Designing a minibinder for a YceI-like protein

An isoleucine stands out from a β-strand of the lipid/polyisoprenoid-binding YceI-like domain-containing protein from Domibacillus, offering a greasy side chain at the surface. That protein is our target, and the binder is a helical miniprotein of 69 residues.

Target sequence: MDKIKWTVDYSQSSIIFDADQVKGLFHSYEAVIESVPGNLVAANIAFMVDLKSIDTGDKNRDAFLVSEKFFDVEKFPDMRFIANNILEHEEHQYELIGEFSLHGITRTESFYATFKGEAEDSDTHEKSSFKGSGTVKRSDYGLADGENMQGALTSDEVHFTLNIQLKKDS

Starting binder: MSRREELRRRLLELLRSGHSLSSSESFELFREFLREFRELGGGGDPEILRLLFDFFREFFRARREERAR

Folding the sequences together gives this model.
């Protein structure tokens, strides 16, 4: 019955994206994660990512991506996800179906996740991890200007990988 | 009034009241709103979703300010 409130260990966590030949990460984000012991489909999960924190390893690309020609972070500073429903498929595999918001457009998207619970001795190991992945098409969010991209992103499909380490927030 | 209308009303009132909640207050309120949002069927009301995202940004801002030295 009691829910577990998780605190993100940001020093051990990452949000990475992959658009073919361009890869990067986001340095700044926040997550709200709350689970029910023995019933992970009842968890509540939300993320907010600061788009200005994008890092592709190329300062000129990063400047273009945050500019009004792409993300337009002055108007749309973050991307967001709130899970509506969580489905358990096979052994420790979950589908998070939720509302993903980017560039002023919100769509229902699925992210796929595994949760690793605490060790068998939960009283001495109050940690968990959440590994997620998902794919969105940037064109679905009005970010499909390929001719004017100047090589900033090389694929319409953007693959996200989330590695989130959690500590119990008692 | 309906649970959906009550949630909308609560979110609007909180957003209008000034946004100086502590990180812990914002965190607990967001968790309550997130639970209620999901119990009401999730993203079926675009205005509630937008308000919830707006409140999430206020929480995010508060957390960053506390983590920034």

The isoleucine is I82. With the target's V32, A46 and M48, it forms a nonpolar patch bordered by charged residues such as K5, E30, E34 and R80. The starting binder lays its second and third helices across this surface. Every structure and every effect on binding described here comes from calculation, not experiment. Each mutant is made by swapping binder residues in the incumbent, the best design so far, and is compared with it.

1. What happens when F56W and R63E are made together in helix 3? Predicted affinity falls sharply, and the starting design stays. Binder F56 lies against the target's V32, A46, F47 and M48, while binder R63 forms a salt bridge with target E30. The mutant cannot be placed reliably, so its contacts are unknown. Tryptophan may be too bulky, or the new glutamate may repel E30.

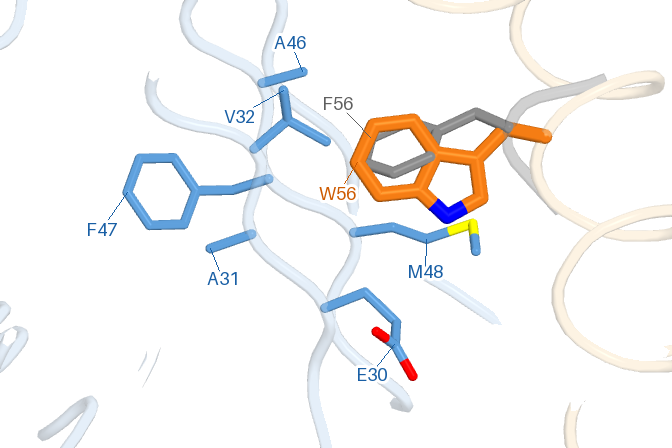
F56W near target V32, A46, F47 and M48, with the old side chain gray, the new one orange and target residues blue. Only one of the repeated predictions is pictured each time, with dashes for its possible hydrogen bonds; a bond that most other predictions lack is treated as absent in the text.

2. How does the pair R31I and R50E fare? It ranks higher and becomes the incumbent. In helix 2, R31 holds a positive charge close to the target's K5, whereas isoleucine rests against target V32, E34 and N44. In helix 3, R50 has no lasting partner, but glutamate pairs with target R80. Relieving a repulsion and adding an attraction could both help, and their shares cannot be separated.

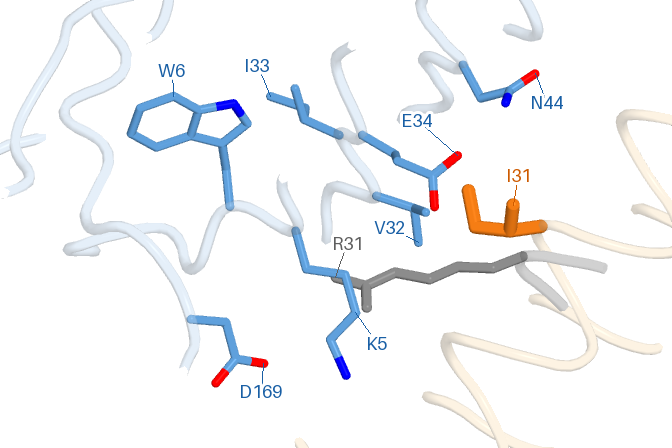
R31I beside target K5, V32, E34 and N44.

3. What does F53D do in helix 3? It is strongly disfavored by the calculation. The phenylalanine leans on the target's R80 and I82, and with aspartate no dependable binding arrangement emerges. Although an acid might seem a good partner for R80, it probably cannot replace the ring's nonpolar cover over I82.

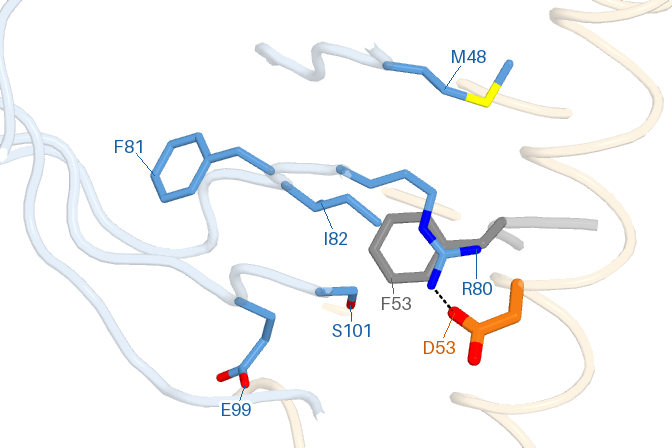
F53D with target M48, R80 and I82.

4. And F60D, farther along the same helix? This mutant is expected to be a much weaker binder. The ring sits against target E30 and V32, while the mutant's position is uncertain. Aspartate would remove hydrophobic surface and bring a negative charge near E30, either of which could explain the loss.

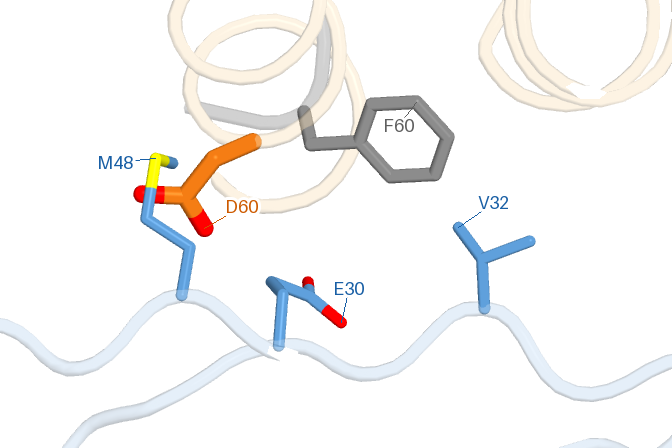
F60D with target E30, V32 and M48.

5. Where do F27Y and F37L, both in helix 2, leave the design? It ranks lower. Tyrosine keeps the ring's contacts with target K5 and V32 and adds hydrogen bonds to the backbone of W6 and I33. Binder F37 only grazes target N84, and leucine finds no regular partner. These contacts do not explain the drop, a reminder that extra hydrogen bonds guarantee nothing.

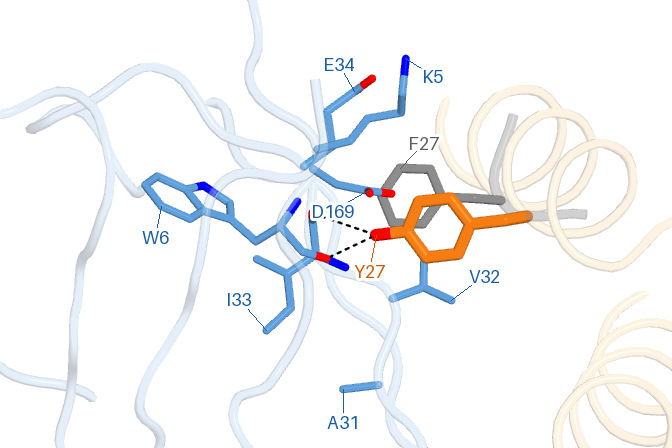
F27Y among target K5, W6, V32 and I33.

6. What about F27R alone? Predicted affinity rises, and the swap is carried forward. Where phenylalanine rests on target K5 and V32, arginine hydrogen-bonds to the backbone of K5 and W6 and forms a salt bridge with D169. Binder I31 also gains contact with target K5. A long, flexible side chain may fit this polar edge better than a rigid ring.

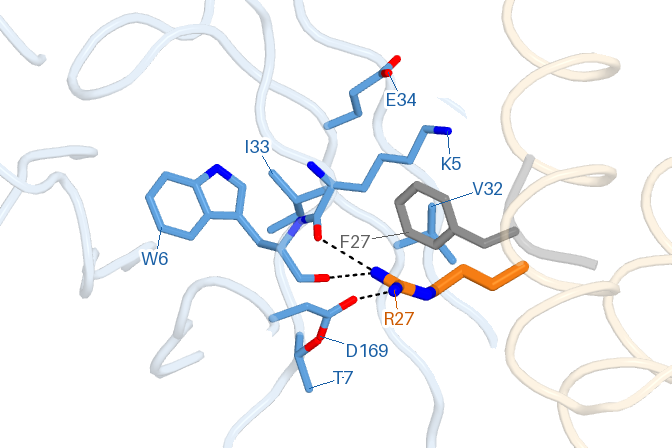
F27R near target K5, W6 and D169.

7. How does the design respond to F56M? The swap is predicted to be deleterious. Methionine still touches target A46, F47 and M48, but lacks the ring's contacts with E30 and V32. Being hydrophobic seems insufficient here, and the side chain probably needs a shape that spans both neighboring strands.

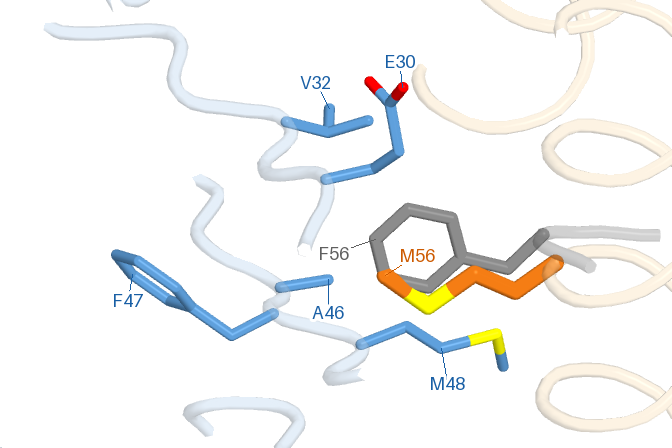
F56M over target E30, V32, A46, F47 and M48.

8. What follows from combining R27Y, F30I, F37Y and F59N? The mutant ranks far lower. Y27 bonds to the target backbone but gives up the bridge to target D169, while Y37 trades target I82 for a hydrogen bond to E99. In helix 2, I30 keeps target V32 but loses A46, and in helix 3, N59 lets go of target E30 and V32. Thinner nonpolar packing is a plausible cause, though no single swap can be blamed.

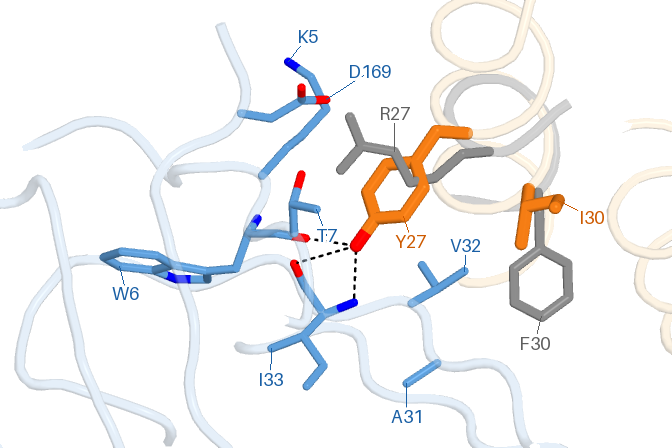
R27Y and F30I with target K5, W6, V32 and D169.

9. How do R38Q, F53D, R57I and R63Y fare together? Predicted affinity falls steeply, and no trustworthy complex is found. In the incumbent, R38 hydrogen-bonds to the backbone of target A43 and N84, R57 pairs with target D78, and R63 with target E30. All these links are at risk, but F53D, which removes the ring from target M48, R80 and I82, may be enough, given mutant 3.

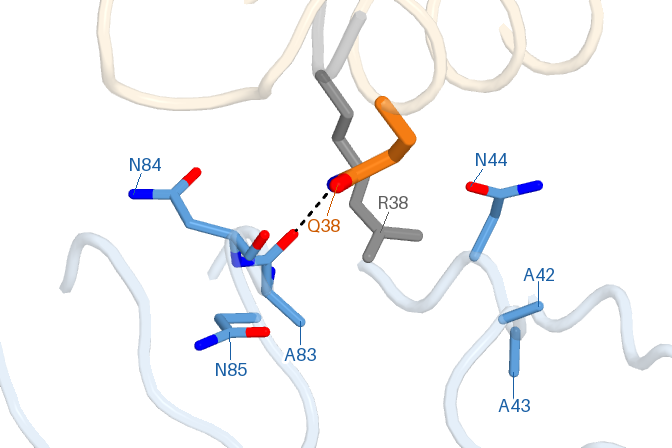
R38Q beside target A42, A43, N44 and N84.

10. What is the effect of L34M with G43A? The calculation disfavors the pair. In helix 2, methionine keeps leucine's contacts with target N44 and I82 and exchanges I45 for V32. In the binder's loop, G43 brushes target N84 and E99, whereas alanine settles against E99. The contacts offer no clear cause, though the loop may prefer glycine's backbone freedom.

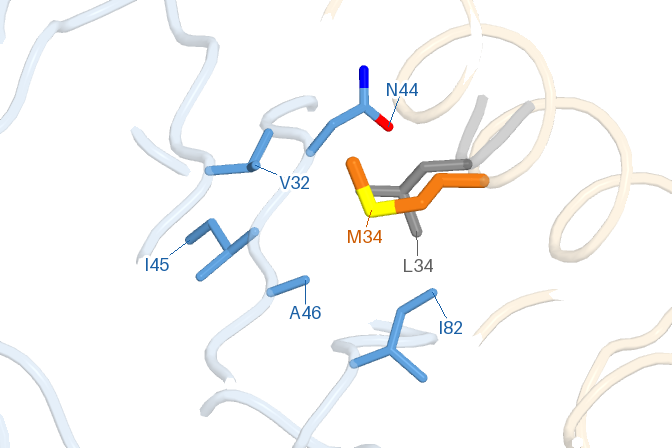
L34M among target V32, N44, I45 and I82.

11. What if L34M comes with E39A, F60Y and R67E instead? The set is predicted to be neutral, so the incumbent stays. Methionine makes the same contacts as before. Y60 hydrogen-bonds to target S28 but loses the ring's contact with M48 and D50, and binder R64 loses its bridge to that aspartate. Binder positions 39 and 67 have no persistent partners before or after. Gains and losses may cancel.

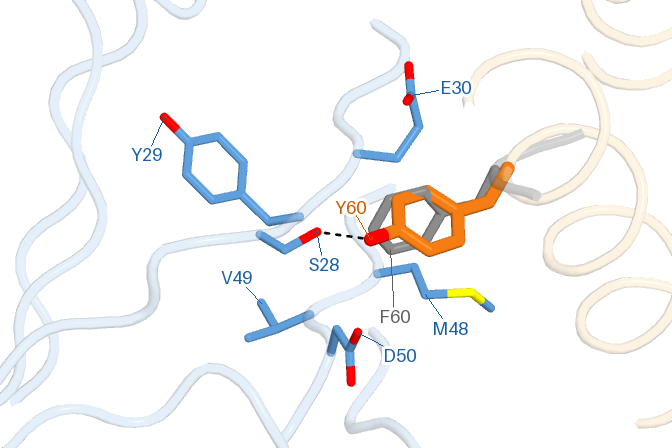
F60Y with target S28, Y29, E30 and D50.

12. Where does a mutant with E28L, F60N, R64N and R67M rank? It ranks much lower, with no reliable placement on the target. Binder E28 and R67 make little or no contact in the incumbent. By contrast, F60 covers target S28, Y29, E30, M48 and D50, and binder R64 pairs with D50. The short, neutral asparagines replacing the ring and the charge are therefore the likelier culprits.

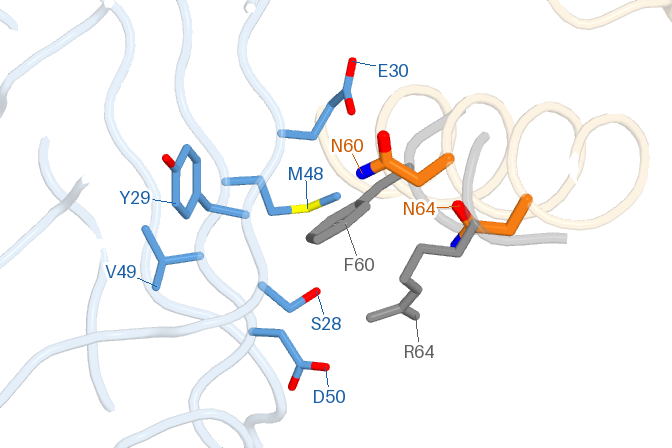
F60N and R64N near target S28, E30, M48 and D50.

13. What comes of R35K and F53L? The mutant is expected to be a far weaker binder. In helix 2, R35 forms a salt bridge with target E34, which lysine hardly reaches. L53 stays on target R80 and I82 but loses M48, and the bridge from binder E50 to R80 also disappears. Both swaps preserve chemical class, suggesting that reach and shape matter at one or both positions.

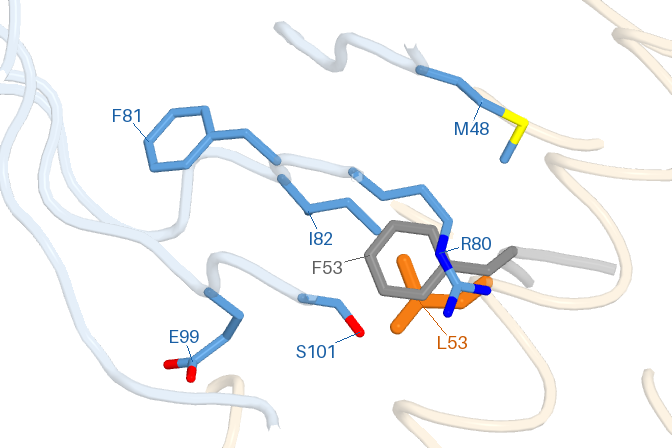
F53L against target M48, R80 and I82.

14. How does the calculation treat S20G, L49V, F59V and F60Y? It favors them, and all four enter the incumbent. Y60 hydrogen-bonds to target S28, this time while staying against Y29, E30, M48 and D50. V49 touches target E99 as leucine does, V59 gives up target E30 and V32, and binder loop position 20 remains out of contact. The added hydroxyl with retained packing may help, but no mutant tests it alone.

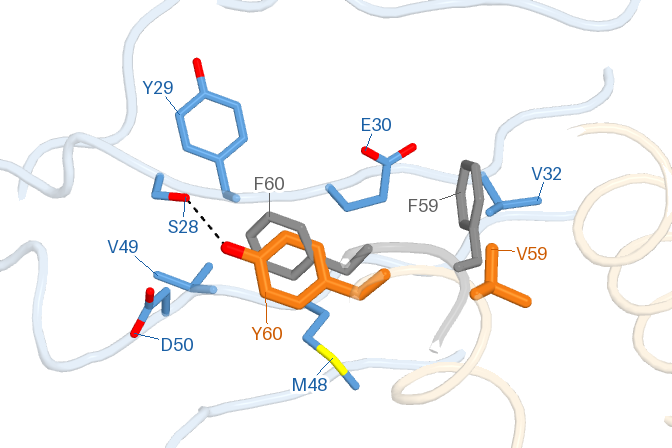
F60Y and F59V with target S28, E30, V32 and M48.

15. What do F37Y and F56I do together? Predicted affinity is about unchanged, and neither is kept. Y37 preserves the ring's contacts with target I82 and N84 and adds a hydrogen bond to N84. I56 touches the same target residues as phenylalanine, including E30 and V32, which methionine misses in mutant 7. Coverage may thus matter more than aromaticity, although one swap could be masking the other.

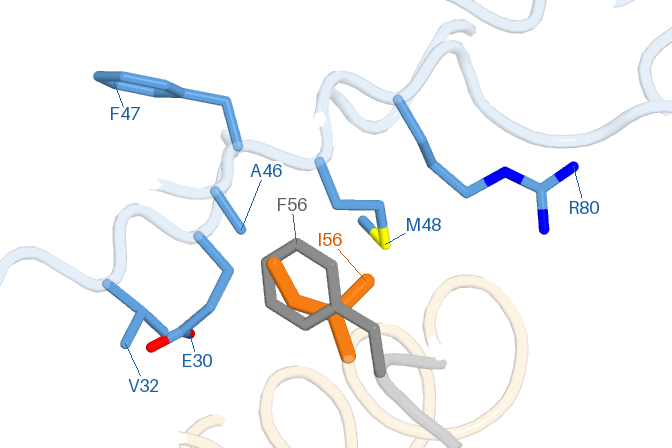
F56I over target E30, V32, A46 and M48.

16. How does R27M compare with the incumbent? It ranks about level, and arginine stays. Methionine gives up the hydrogen bond to the backbone of target W6 and the bridge to D169, lying against E30 and V32 instead. Those polar links therefore appear replaceable: another flexible side chain seems to do as well through packing.

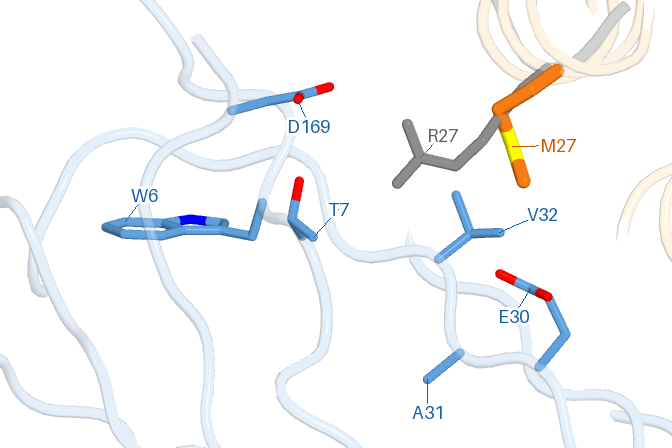
R27M near target W6, E30, V32 and D169.

17. What results from L34Y, F56I, Y60K and R64T? The combination is predicted to be highly deleterious and yields no credible bound structure. It removes the Y60 ring and its bond to target S28, takes away the arginine paired with target D50, and puts a larger residue beside target N44 and I82. Since F56I is tolerated in mutant 15, suspicion falls mainly on the other three swaps.

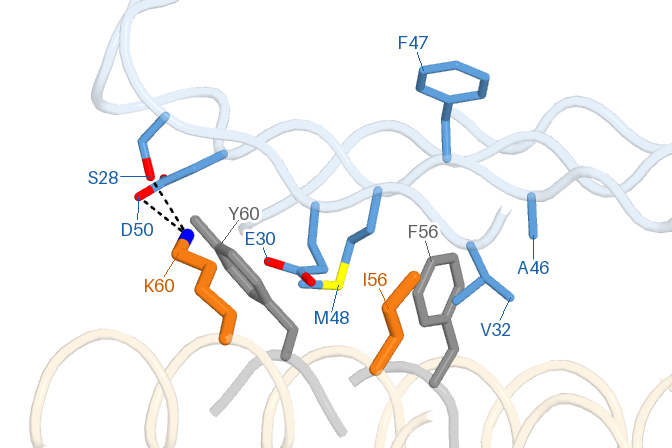
Y60K and F56I with target S28, E30, M48 and D50.

18. What happens when V49T and F53Y bring hydroxyls to helix 3? Predicted affinity falls a long way. Threonine touches target E99 just as valine does. Y53 keeps target R80, I82 and S101 and hydrogen-bonds to the backbone of E99, but no longer packs against F81 or E99. Stripping water from a hydroxyl is costly, and the new bond may not repay that cost and the altered fit.

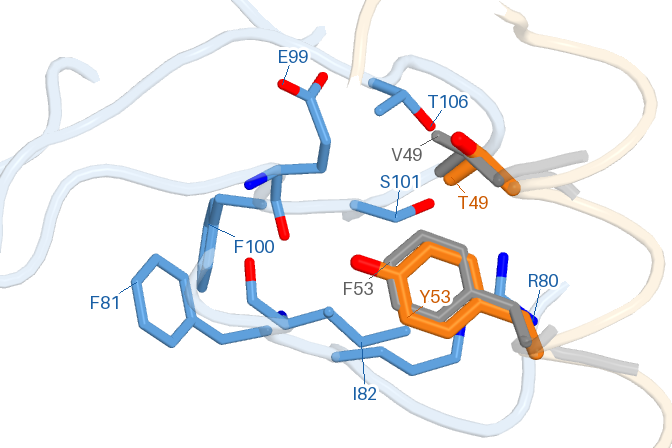
F53Y and V49T among target R80, F81, I82 and E99.

19. How does R35N with L52R turn out? It is heavily disfavored by the calculation. N35 replaces the salt bridge to target E34 with a hydrogen bond to N44. In helix 3, R52 still touches target I82 and bonds to N84, while binder R38 and G43 lose their hydrogen bonds to that asparagine and binder F37 leaves I82. The lost bridge, or a bulky charge disturbing the packing around I82, could be responsible.

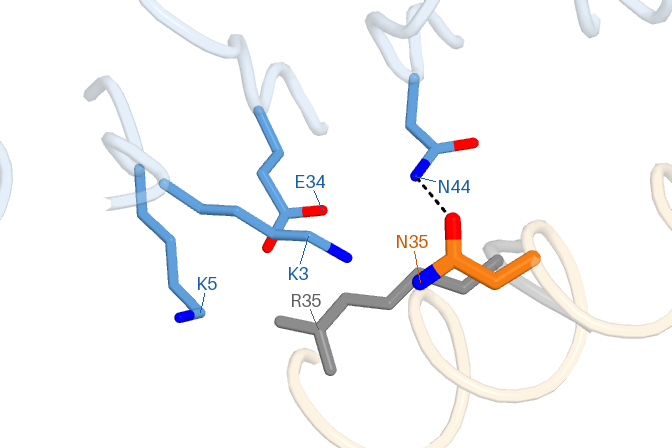
R35N beside target K3, K5, E34 and N44.

The best design overall is mutant 14, which ranks far higher than the start and carries S20G, F27R, R31I, L49V, R50E, F59V and F60Y.

Final binder: MSRREELRRRLLELLRSGHGLSSSESRELFIEFLREFRELGGGGDPEIVELLFDFFREVYRARREERAR

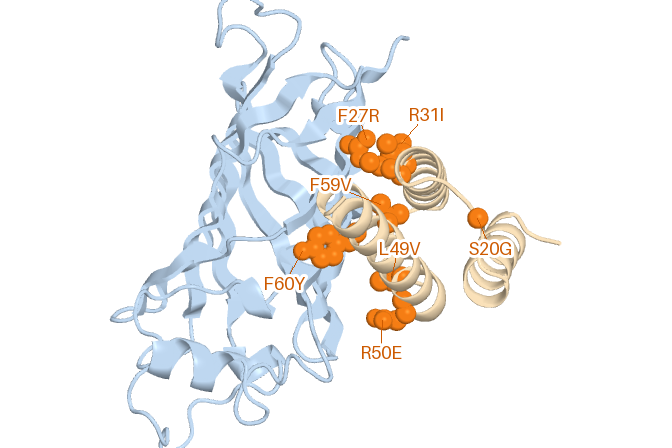
The final complex, with the target pale blue, the binder pale orange and side chains that differ from the start as orange spheres.

For this target, the predictions favor a nonpolar center with polar partners around it. Binder F30, I31, L34, F37 and L52 cover the target's V32, A46 and I82. Binder position 53 does best as phenylalanine, against target R80 and I82. Position 56 appears to need a hydrophobic side chain reaching from target V32 to M48, and position 60 an aromatic ring, with tyrosine able to bond to target S28.

At the rim, the calculation prefers flexible arginine or methionine at binder position 27, and favors isoleucine at 31 together with glutamate at 50. The top-ranked design also retains binder arginines 35, 57, 63 and 64 opposite target E34, D78, E30 and D50, with binder R38 and G43 holding target N84, although none of these is tested alone.

The predictions argue against replacing the rings at binder positions 53 and 60 with charged or small polar residues. More tentatively, they discourage like charges facing each other, a new charge beside target I82, and giving up nonpolar packing for an extra hydrogen bond.